Side-chain changes in a nanobody against guanylate kinase

The target was guanylate kinase from an Acidobacteriota bacterium, possibly a single domain of it.

Target sequence: MSIVYIISAPSGSGKSTLVNELRKLVPQLEFSISYTTRPVRGSEQNGREYFFVPRAEFDDMVRKGQFLEYAEVFGNCYGTAQQILDKAQNEGNDLLLDIDVQGAEQIKKKLPEAVSIFVLPPDREKL

Starting nanobody, numbered sequentially along the chain: DVQLQASGGGSVQAGGSLRLSCVASQNVPPPITMGWYRQVPGSQRERVALIILDIIDYAGSVEGRFTISRDNAKNSIYLQMNNLKPEDSAVYYCRALSSRVYWGQGTQVTVSS

Co-folded model of the target and the binder:
Amino acid sequence: MSIVYIISAPSGSGKSTLVNELRKLVPQLEFSISYTTRPVRGSEQNGREYFFVPRAEFDDMVRKGQFLEYAEVFGNCYGTAQQILDKAQNEGNDLLLDIDVQGAEQIKKKLPEAVSIFVLPPDREKL
Amino acid sequence: DVQLQASGGGSVQAGGSLRLSCVASQNVPPPITMGWYRQVPGSQRERVALIILDIIDYAGSVEGRFTISRDNAKNSIYLQMNNLKPEDSAVYYCRALSSRVYWGQGTQVTVSS
């Protein structure tokens, strides 16, 4: 039986560092790469930070029910594909979701047993 | 080879207490998550209590009655179960997430009316 972990944090709280360390410590942990309609920025690569897709493709996935959760934020869409949950469950691996609070609320309604991890900002002595 | 050893189950009257123990062998890499699930025959295993890094998470049905704790020196966790109810009767399984998911063998808890 797979546990779904939802990591939520304010910007600048060290969430990406924690996520990277968890993925190193638990190589079999499934990590969900979100889909987005926003353009690639800087050195981002498709399939690394996000799956970058056109709006029409995203909307088609919504219509086909292929998202576990999705939201529109500042004119761009973000979503978590249902298939990563199915994969984790089929392989008996835990799943880590790095999503915003809107997505987290949707997931908790569909999966009440998902475990929320709230990353709090450190004491401000981080530099 | 036994990787997680669970113990402490038994029979008790409603309102009683039990303490479960789970010891991870040295062959289990240091776990990120350890905790307890329980299962009634014919149902899915349900979460009881987890320790995720330093965060403790309880199922709503046991919060305030059960306390999970960890002894890192002994690579062990414990579940203190107070004010037990008949609906707490189940097989209790210890679970760890380290390099992969590990499950212990179950220990039966039976609470009679």

None of these binders was made or assayed, and all structures and binding effects are predictions.

Trial 1. The changes were I32V in CDR1 and S99D and V101I in CDR3. Ile32 had rested on target Leu25, Ser99 had grazed target residues 25–28, and Val101 had brushed Gly92 and Asp94. Compared with the starting design, the variant gave tighter predicted binding and became the reference, the best design so far. Val32 met target Leu22, Leu25 and Val26, Ile101 lay against Asp94, and Asp99 stayed peripheral, while binder Thr33 lost its hydrogen bond to target Tyr5. Valine may have fitted the hydrophobic patch better, though no change was isolated.

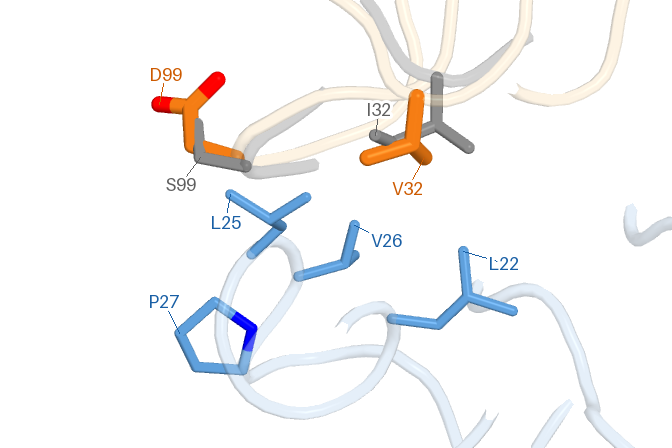
I32V and S99D near target Leu22, Leu25, Val26 and Pro27, with old side chains gray, new ones orange and target residues blue. Each close-up shows one of several predicted models, with close polar atoms joined by dashes; some don't hold up in repeat predictions, and the text doesn't count them.

Trial 2. T33S removed a methyl group from a CDR1 residue that lay against target Tyr5. It seemed to enhance predicted affinity and was carried forward. Ser33 only grazed Tyr5, and contact with target Asp94 passed from binder Ile101 to Leu97. These contacts did not clearly explain the gain.

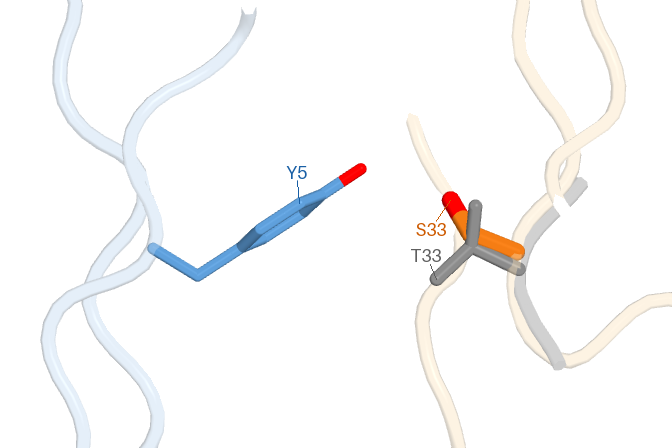
T33S beside target Tyr5.

Trial 3. I55V in CDR2 was combined with L97F and D99N in CDR3. Ile55 had contacted target Ile117, Leu97 had sat against Tyr5, Val26 and Asp94, and Asp99 had skimmed residues 25–28. The prediction was that the set greatly weakened binding, and it was dropped. No reliable complex emerged, perhaps because phenylalanine crowded the Leu97 site or valine fell short of Ile117.

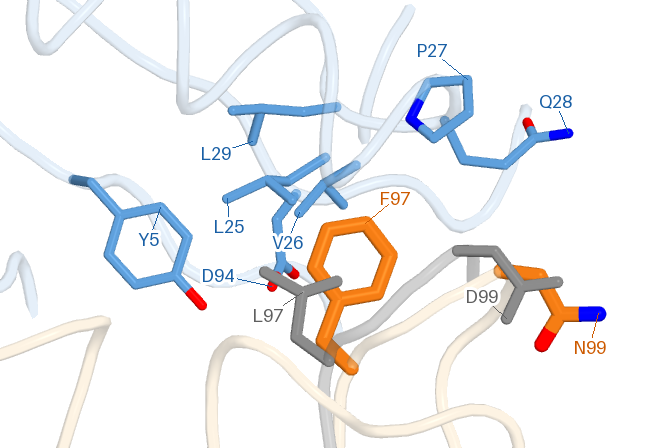
L97F and D99N near target Tyr5, residues 25–29 and Asp94.

Trial 4. V32Y placed an aromatic ring where valine had touched target Leu22, Leu25 and Val26. Against the reference, it produced much looser predicted binding and was rejected. The binder had no dependable placement. This single change suggested that the patch along the target helix could not accommodate so large a side chain.

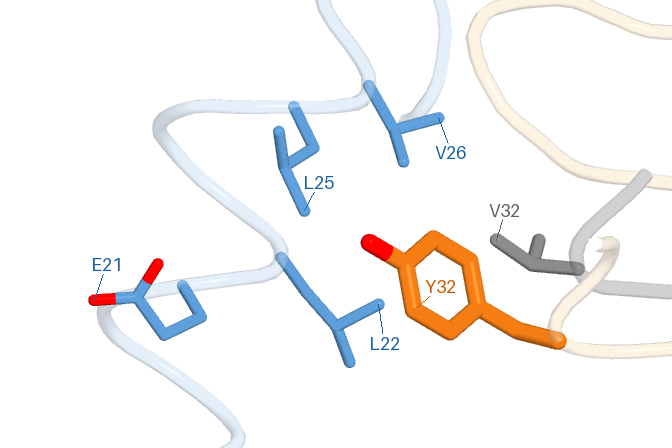
V32Y near target Glu21, Leu22, Leu25 and Val26.

Trial 5. V32A, L97I and D99F altered two hydrophobic residues that shared target Val26, along with the peripheral Asp99. The combination seemed to diminish predicted affinity sharply and was discarded. With the binding geometry uncertain, lost hydrophobic surface at 32 and altered branching at 97 were both plausible causes.

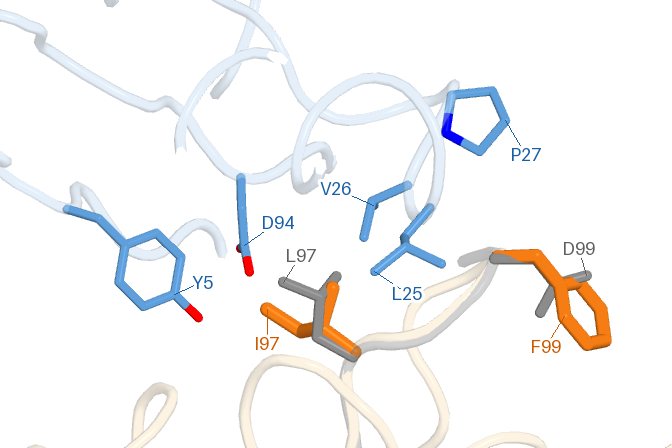
L97I and D99F, overlaid on the earlier design's pose, near target Tyr5, Leu25, Val26, Pro27 and Asp94.

Trial 6. L97R, D99T and I101A all fell in CDR3, where Leu97 had touched target Tyr5, Val26 and Asp94, Asp99 had made glancing contacts, and Ile101 had met Asn93. The set was expected to weaken binding greatly and was not kept. No credible complex formed. Despite the nearby Asp94, arginine may have been ill suited to the largely nonpolar site.

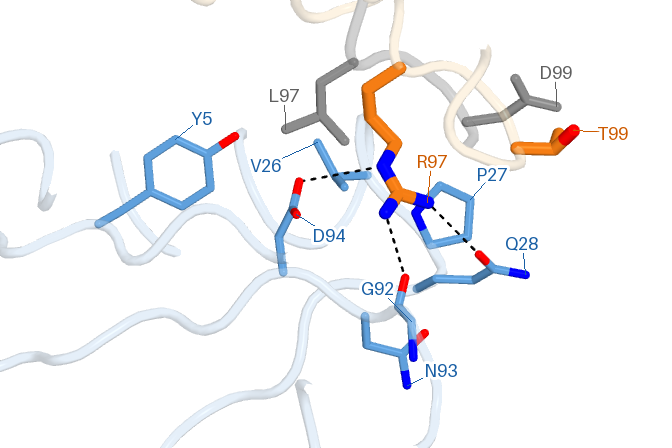
L97R and D99T near target Tyr5, residues 26–28 and residues 92–94.

Trial 7. P30N replaced a CDR1 proline with no consistent target contact, and S98K a CDR3 serine that brushed target Leu25 and Val26. Relative to the reference, the pair produced looser modelled binding and was set aside. The new residues engaged the target no more than the old, but binder Val32 lost target Leu22 and Leu97 lost Asp94. The effect may have been indirect, for example through a more flexible CDR1.

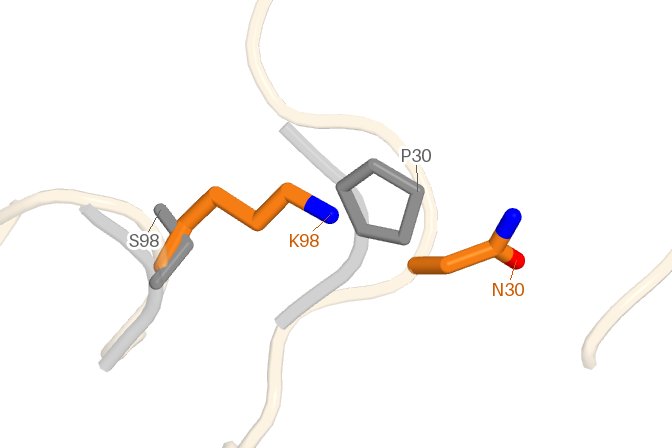
P30N and S98K, with no target residue close enough to draw.

Trial 8. R95I was paired with D99Q at the interface edge. Arg95, in CDR3, had formed a salt bridge with target Asp94, hydrogen-bonded to the Met1 backbone and lain along Ile3. The pair seemed to cut predicted affinity severely and was rejected. No convincing pose remained. Isoleucine could supply neither polar interaction, making R95I the likelier cause.

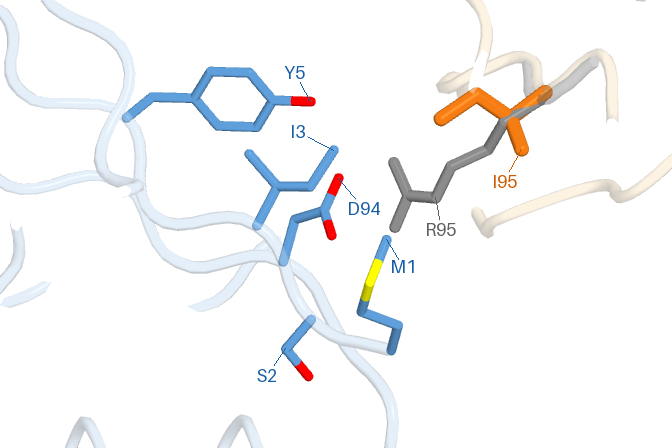
R95I, overlaid on the earlier design's pose, near target Met1, Ser2, Ile3, Tyr5 and Asp94.

Trial 9. L53I and D57E in CDR2 accompanied S98G. Leu53 had touched target Leu18 and Leu22, Asp57 had rested on Val115, and Ser98 had grazed Leu25 and Val26. The prediction was that binding remained about the same, so the reference stood. Ile53 retained only Leu18, Glu57 and Gly98 kept their predecessors' contacts, and binder Leu97 lost target Asp94. Preserving hydrophobicity at 53 and charge at 57 may have limited the disturbance.

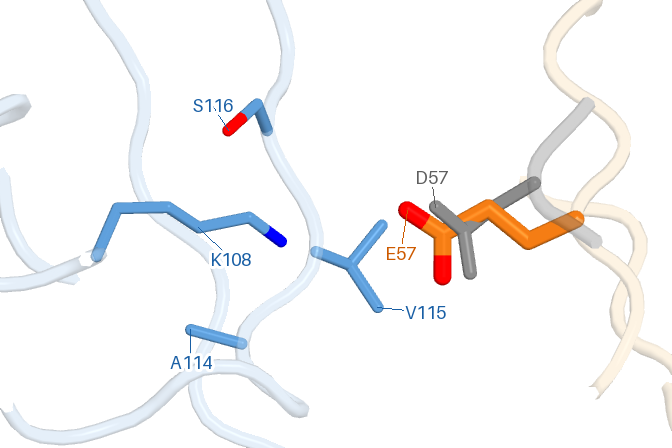
D57E near target Lys108, Ala114, Val115 and Ser116.

Trial 10. L50F, R95K and L97I changed the CDR2 leucine against target Val115, the arginine paired with Asp94, and the leucine against Tyr5 and Val26. Compared with the reference, they produced far looser predicted binding and were dropped. The complex could not be placed reliably. Each change kept its chemical class, which suggested that shape or hydrogen-bond geometry mattered at one or more of these sites.

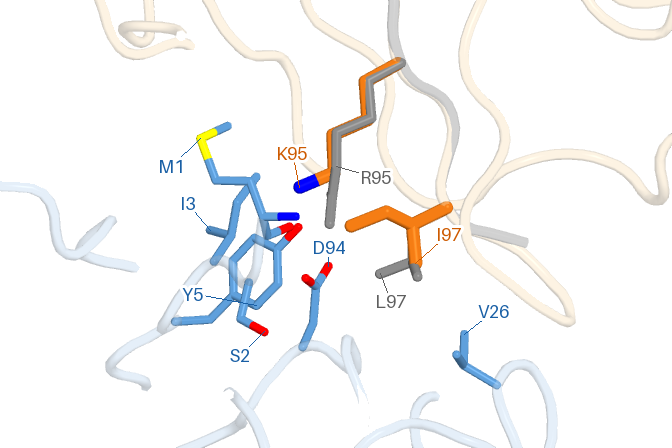
R95K and L97I, overlaid on the earlier design's pose, near target residues 1–3, Tyr5, Val26 and Asp94.

Trial 11. L97Y and R100L replaced the leucine between target Tyr5, Val26 and Asp94 and a CDR3 arginine that only skimmed Gln28. They seemed to diminish computed affinity greatly and were not retained. No trustworthy pose was found. Given the marginal contact of Arg100, crowding by tyrosine was the more likely explanation.

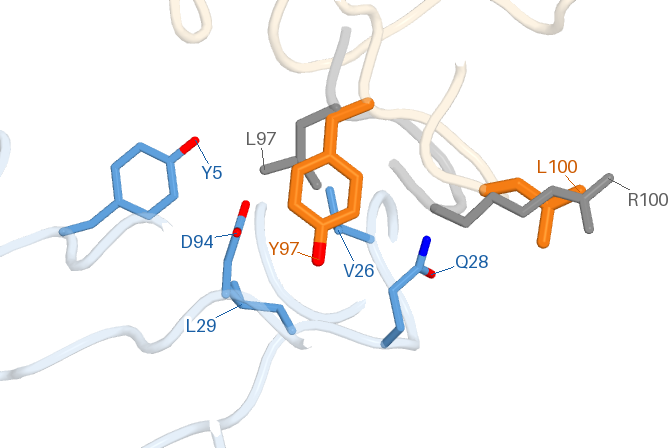
L97Y and R100L near target Tyr5, Val26, Gln28, Leu29 and Asp94.

Trial 12. V32T, L50I and S98R affected the valine on the target's Leu22–Val26 patch, the leucine on Val115 and the serine bordering that patch. The expectation was much weaker binding, and the reference stayed. The arrangement of the complex was unresolved. Threonine resembles valine in shape, so its hydroxyl may have been unfavorable among hydrophobic neighbors, although either other change could have been responsible.

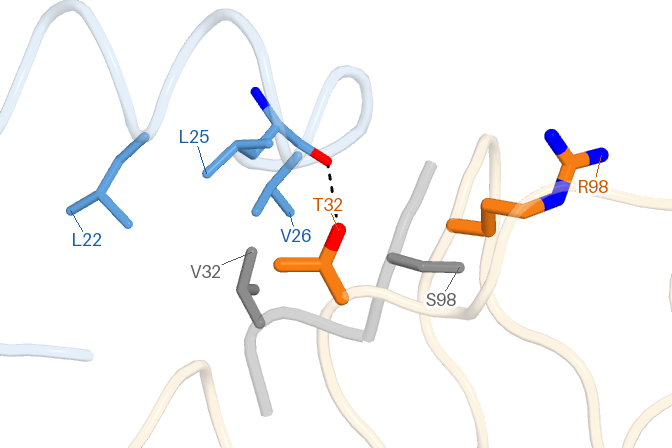
V32T and S98R near target Leu22, Leu25 and Val26.

Trial 13. V32N, D57L and L97F replaced residues touching, respectively, the target's Leu22–Val26 patch, Val115, and Tyr5, Val26 and Asp94. Set against the reference, they produced much looser predicted binding and were discarded. No binding mode was well supported. A polar amide at 32 and a bulky ring at 97 could each have disrupted the fit around target Val26.

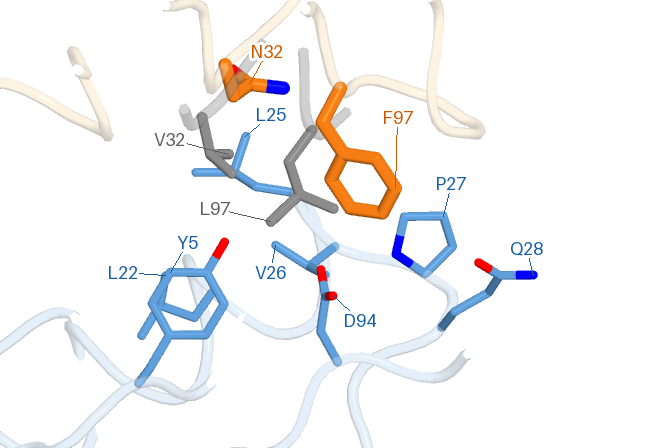
V32N and L97F near target Tyr5, Leu22, residues 25–28 and Asp94.

Trial 14. L53D, I55P and L97Y altered the binder's contacts with target Leu18 and Leu22, with Ile117, and with Tyr5, Val26 and Asp94. The set seemed to reduce predicted affinity drastically and was rejected. No dependable complex resulted. A carboxylate facing leucines, a proline constraining CDR2 and an oversized residue at 97 were all possible liabilities.

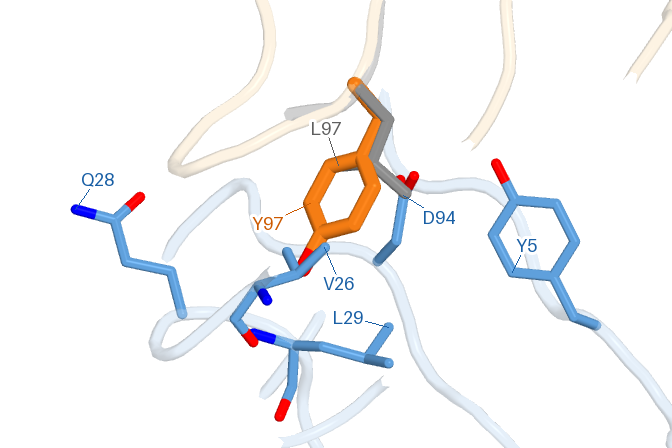
L97Y, overlaid on the earlier design's pose, near target Tyr5, Val26, Gln28, Leu29 and Asp94.

Trial 15. S33L, I52A and S98T changed the serine next to target Tyr5, a CDR2 isoleucine against Tyr5 and Ile117, and the serine grazing Leu25 and Val26. The prediction was that they greatly weakened binding, and none was kept. The pose was indeterminate. Alanine may have left a gap over the target's strands, while leucine may have crowded Tyr5.

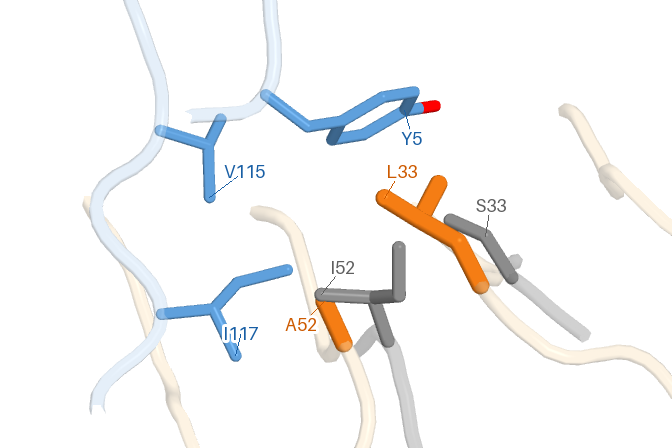
S33L and I52A near target Tyr5, Val115 and Ile117.

Trial 16. S33A, L53P and L97S replaced the serine bordering target Tyr5, the leucine on Leu18 and Leu22, and the leucine on Tyr5, Val26 and Asp94. In comparison with the reference, they produced far looser modelled binding and were abandoned. The binder was not placed with any certainty, plausibly because two hydrophobic contacts were cut back at once.

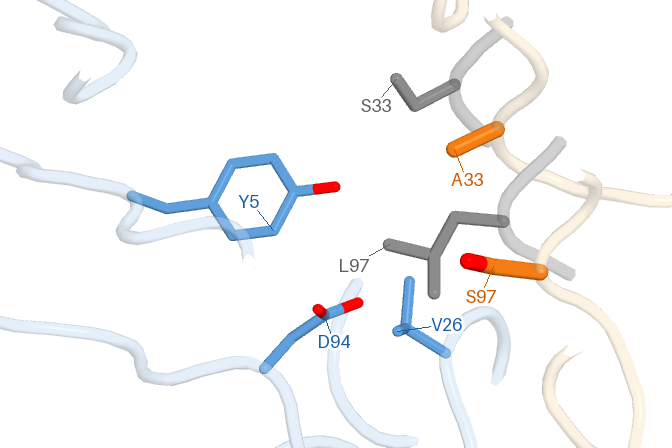
S33A and L97S near target Tyr5, Val26 and Asp94.

Trial 17. I52F and I56P both lay in CDR2, where Ile52 had touched target Tyr5 and Ile117 and Ile56 had made no lasting contact. The pair seemed to enhance predicted affinity and became the reference. Phe52 spanned target Tyr5, Ile7, Val115 and Ile117, while Pro56 stayed clear. Binder Ser33 now rested against Tyr5 and hydrogen-bonded to it, and framework Arg45 reached target Met1, although Val32 lost Leu25 and Leu97 lost Asp94. The ring probably covered the hydrophobic strands more fully, but a contribution from proline could not be excluded.

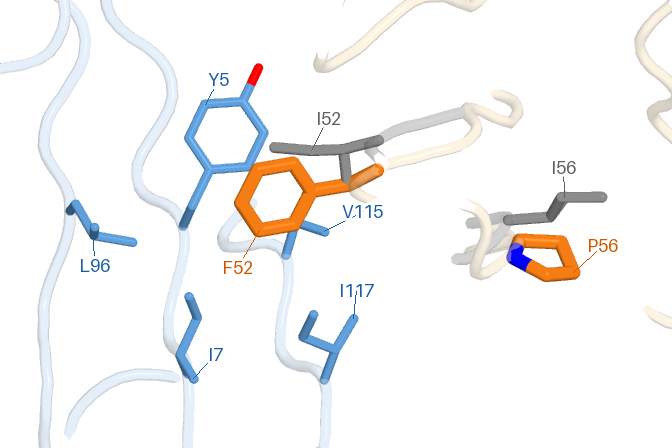
I52F and I56P near target Tyr5, Ile7, Leu96, Val115 and Ile117.

The best design came from trial 17 and carried I32V, T33S, I52F, I56P, S99D and V101I. It was predicted to bind far better than the starting nanobody, with a confidently modelled interface.

Final sequence: DVQLQASGGGSVQAGGSLRLSCVASQNVPPPVSMGWYRQVPGSQRERVALIFLDIPDYAGSVEGRFTISRDNAKNSIYLQMNNLKPEDSAVYYCRALSDRIYWGQGTQVTVSS

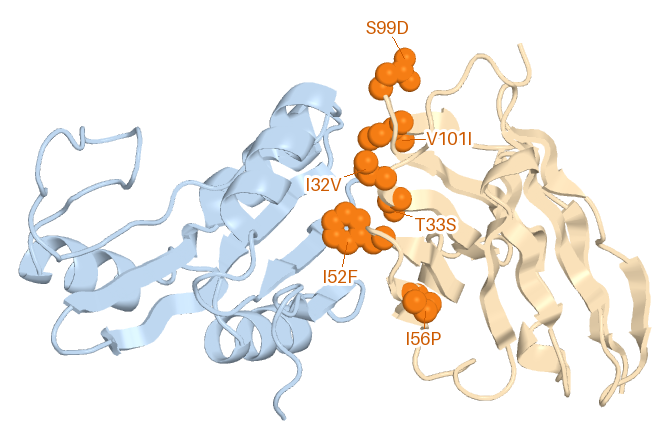
The final complex, with the target pale blue, the binder pale orange and side chains that differ from the start as orange spheres.

Overall, the predictions favored closely fitted hydrophobic cover of the target's strands and adjoining helix. That meant a compact nonpolar residue at binder position 32 against target Leu22 and Val26, a small hydroxyl residue at 33 beside Tyr5, and an aromatic ring at 52 across Ile7, Val115 and Ile117. Aliphatic residues at binder positions 50, 53 and 55 extended this cover over target Val115, Leu18, Leu22 and Ile117. Leucine was favored at 97, against Tyr5 and Val26: every variant replacing it fared far worse, although all carried other changes.

At the margins, the favored design kept binder Arg95 paired with target Asp94 and the Met1 backbone, and Ile101 against Gln28. In its framework, Tyr37, Arg45 and Trp103 surrounded target Met1, and Arg47 hydrogen-bonded to the backbone of Pro112 and Glu113 despite the like charge of nearby Lys108. The predictions argued most directly against tyrosine at binder position 32. Less certainly, they disfavored polar residues at 32, charge or proline at 53, shrinking 52, and replacing Arg95 or Leu97.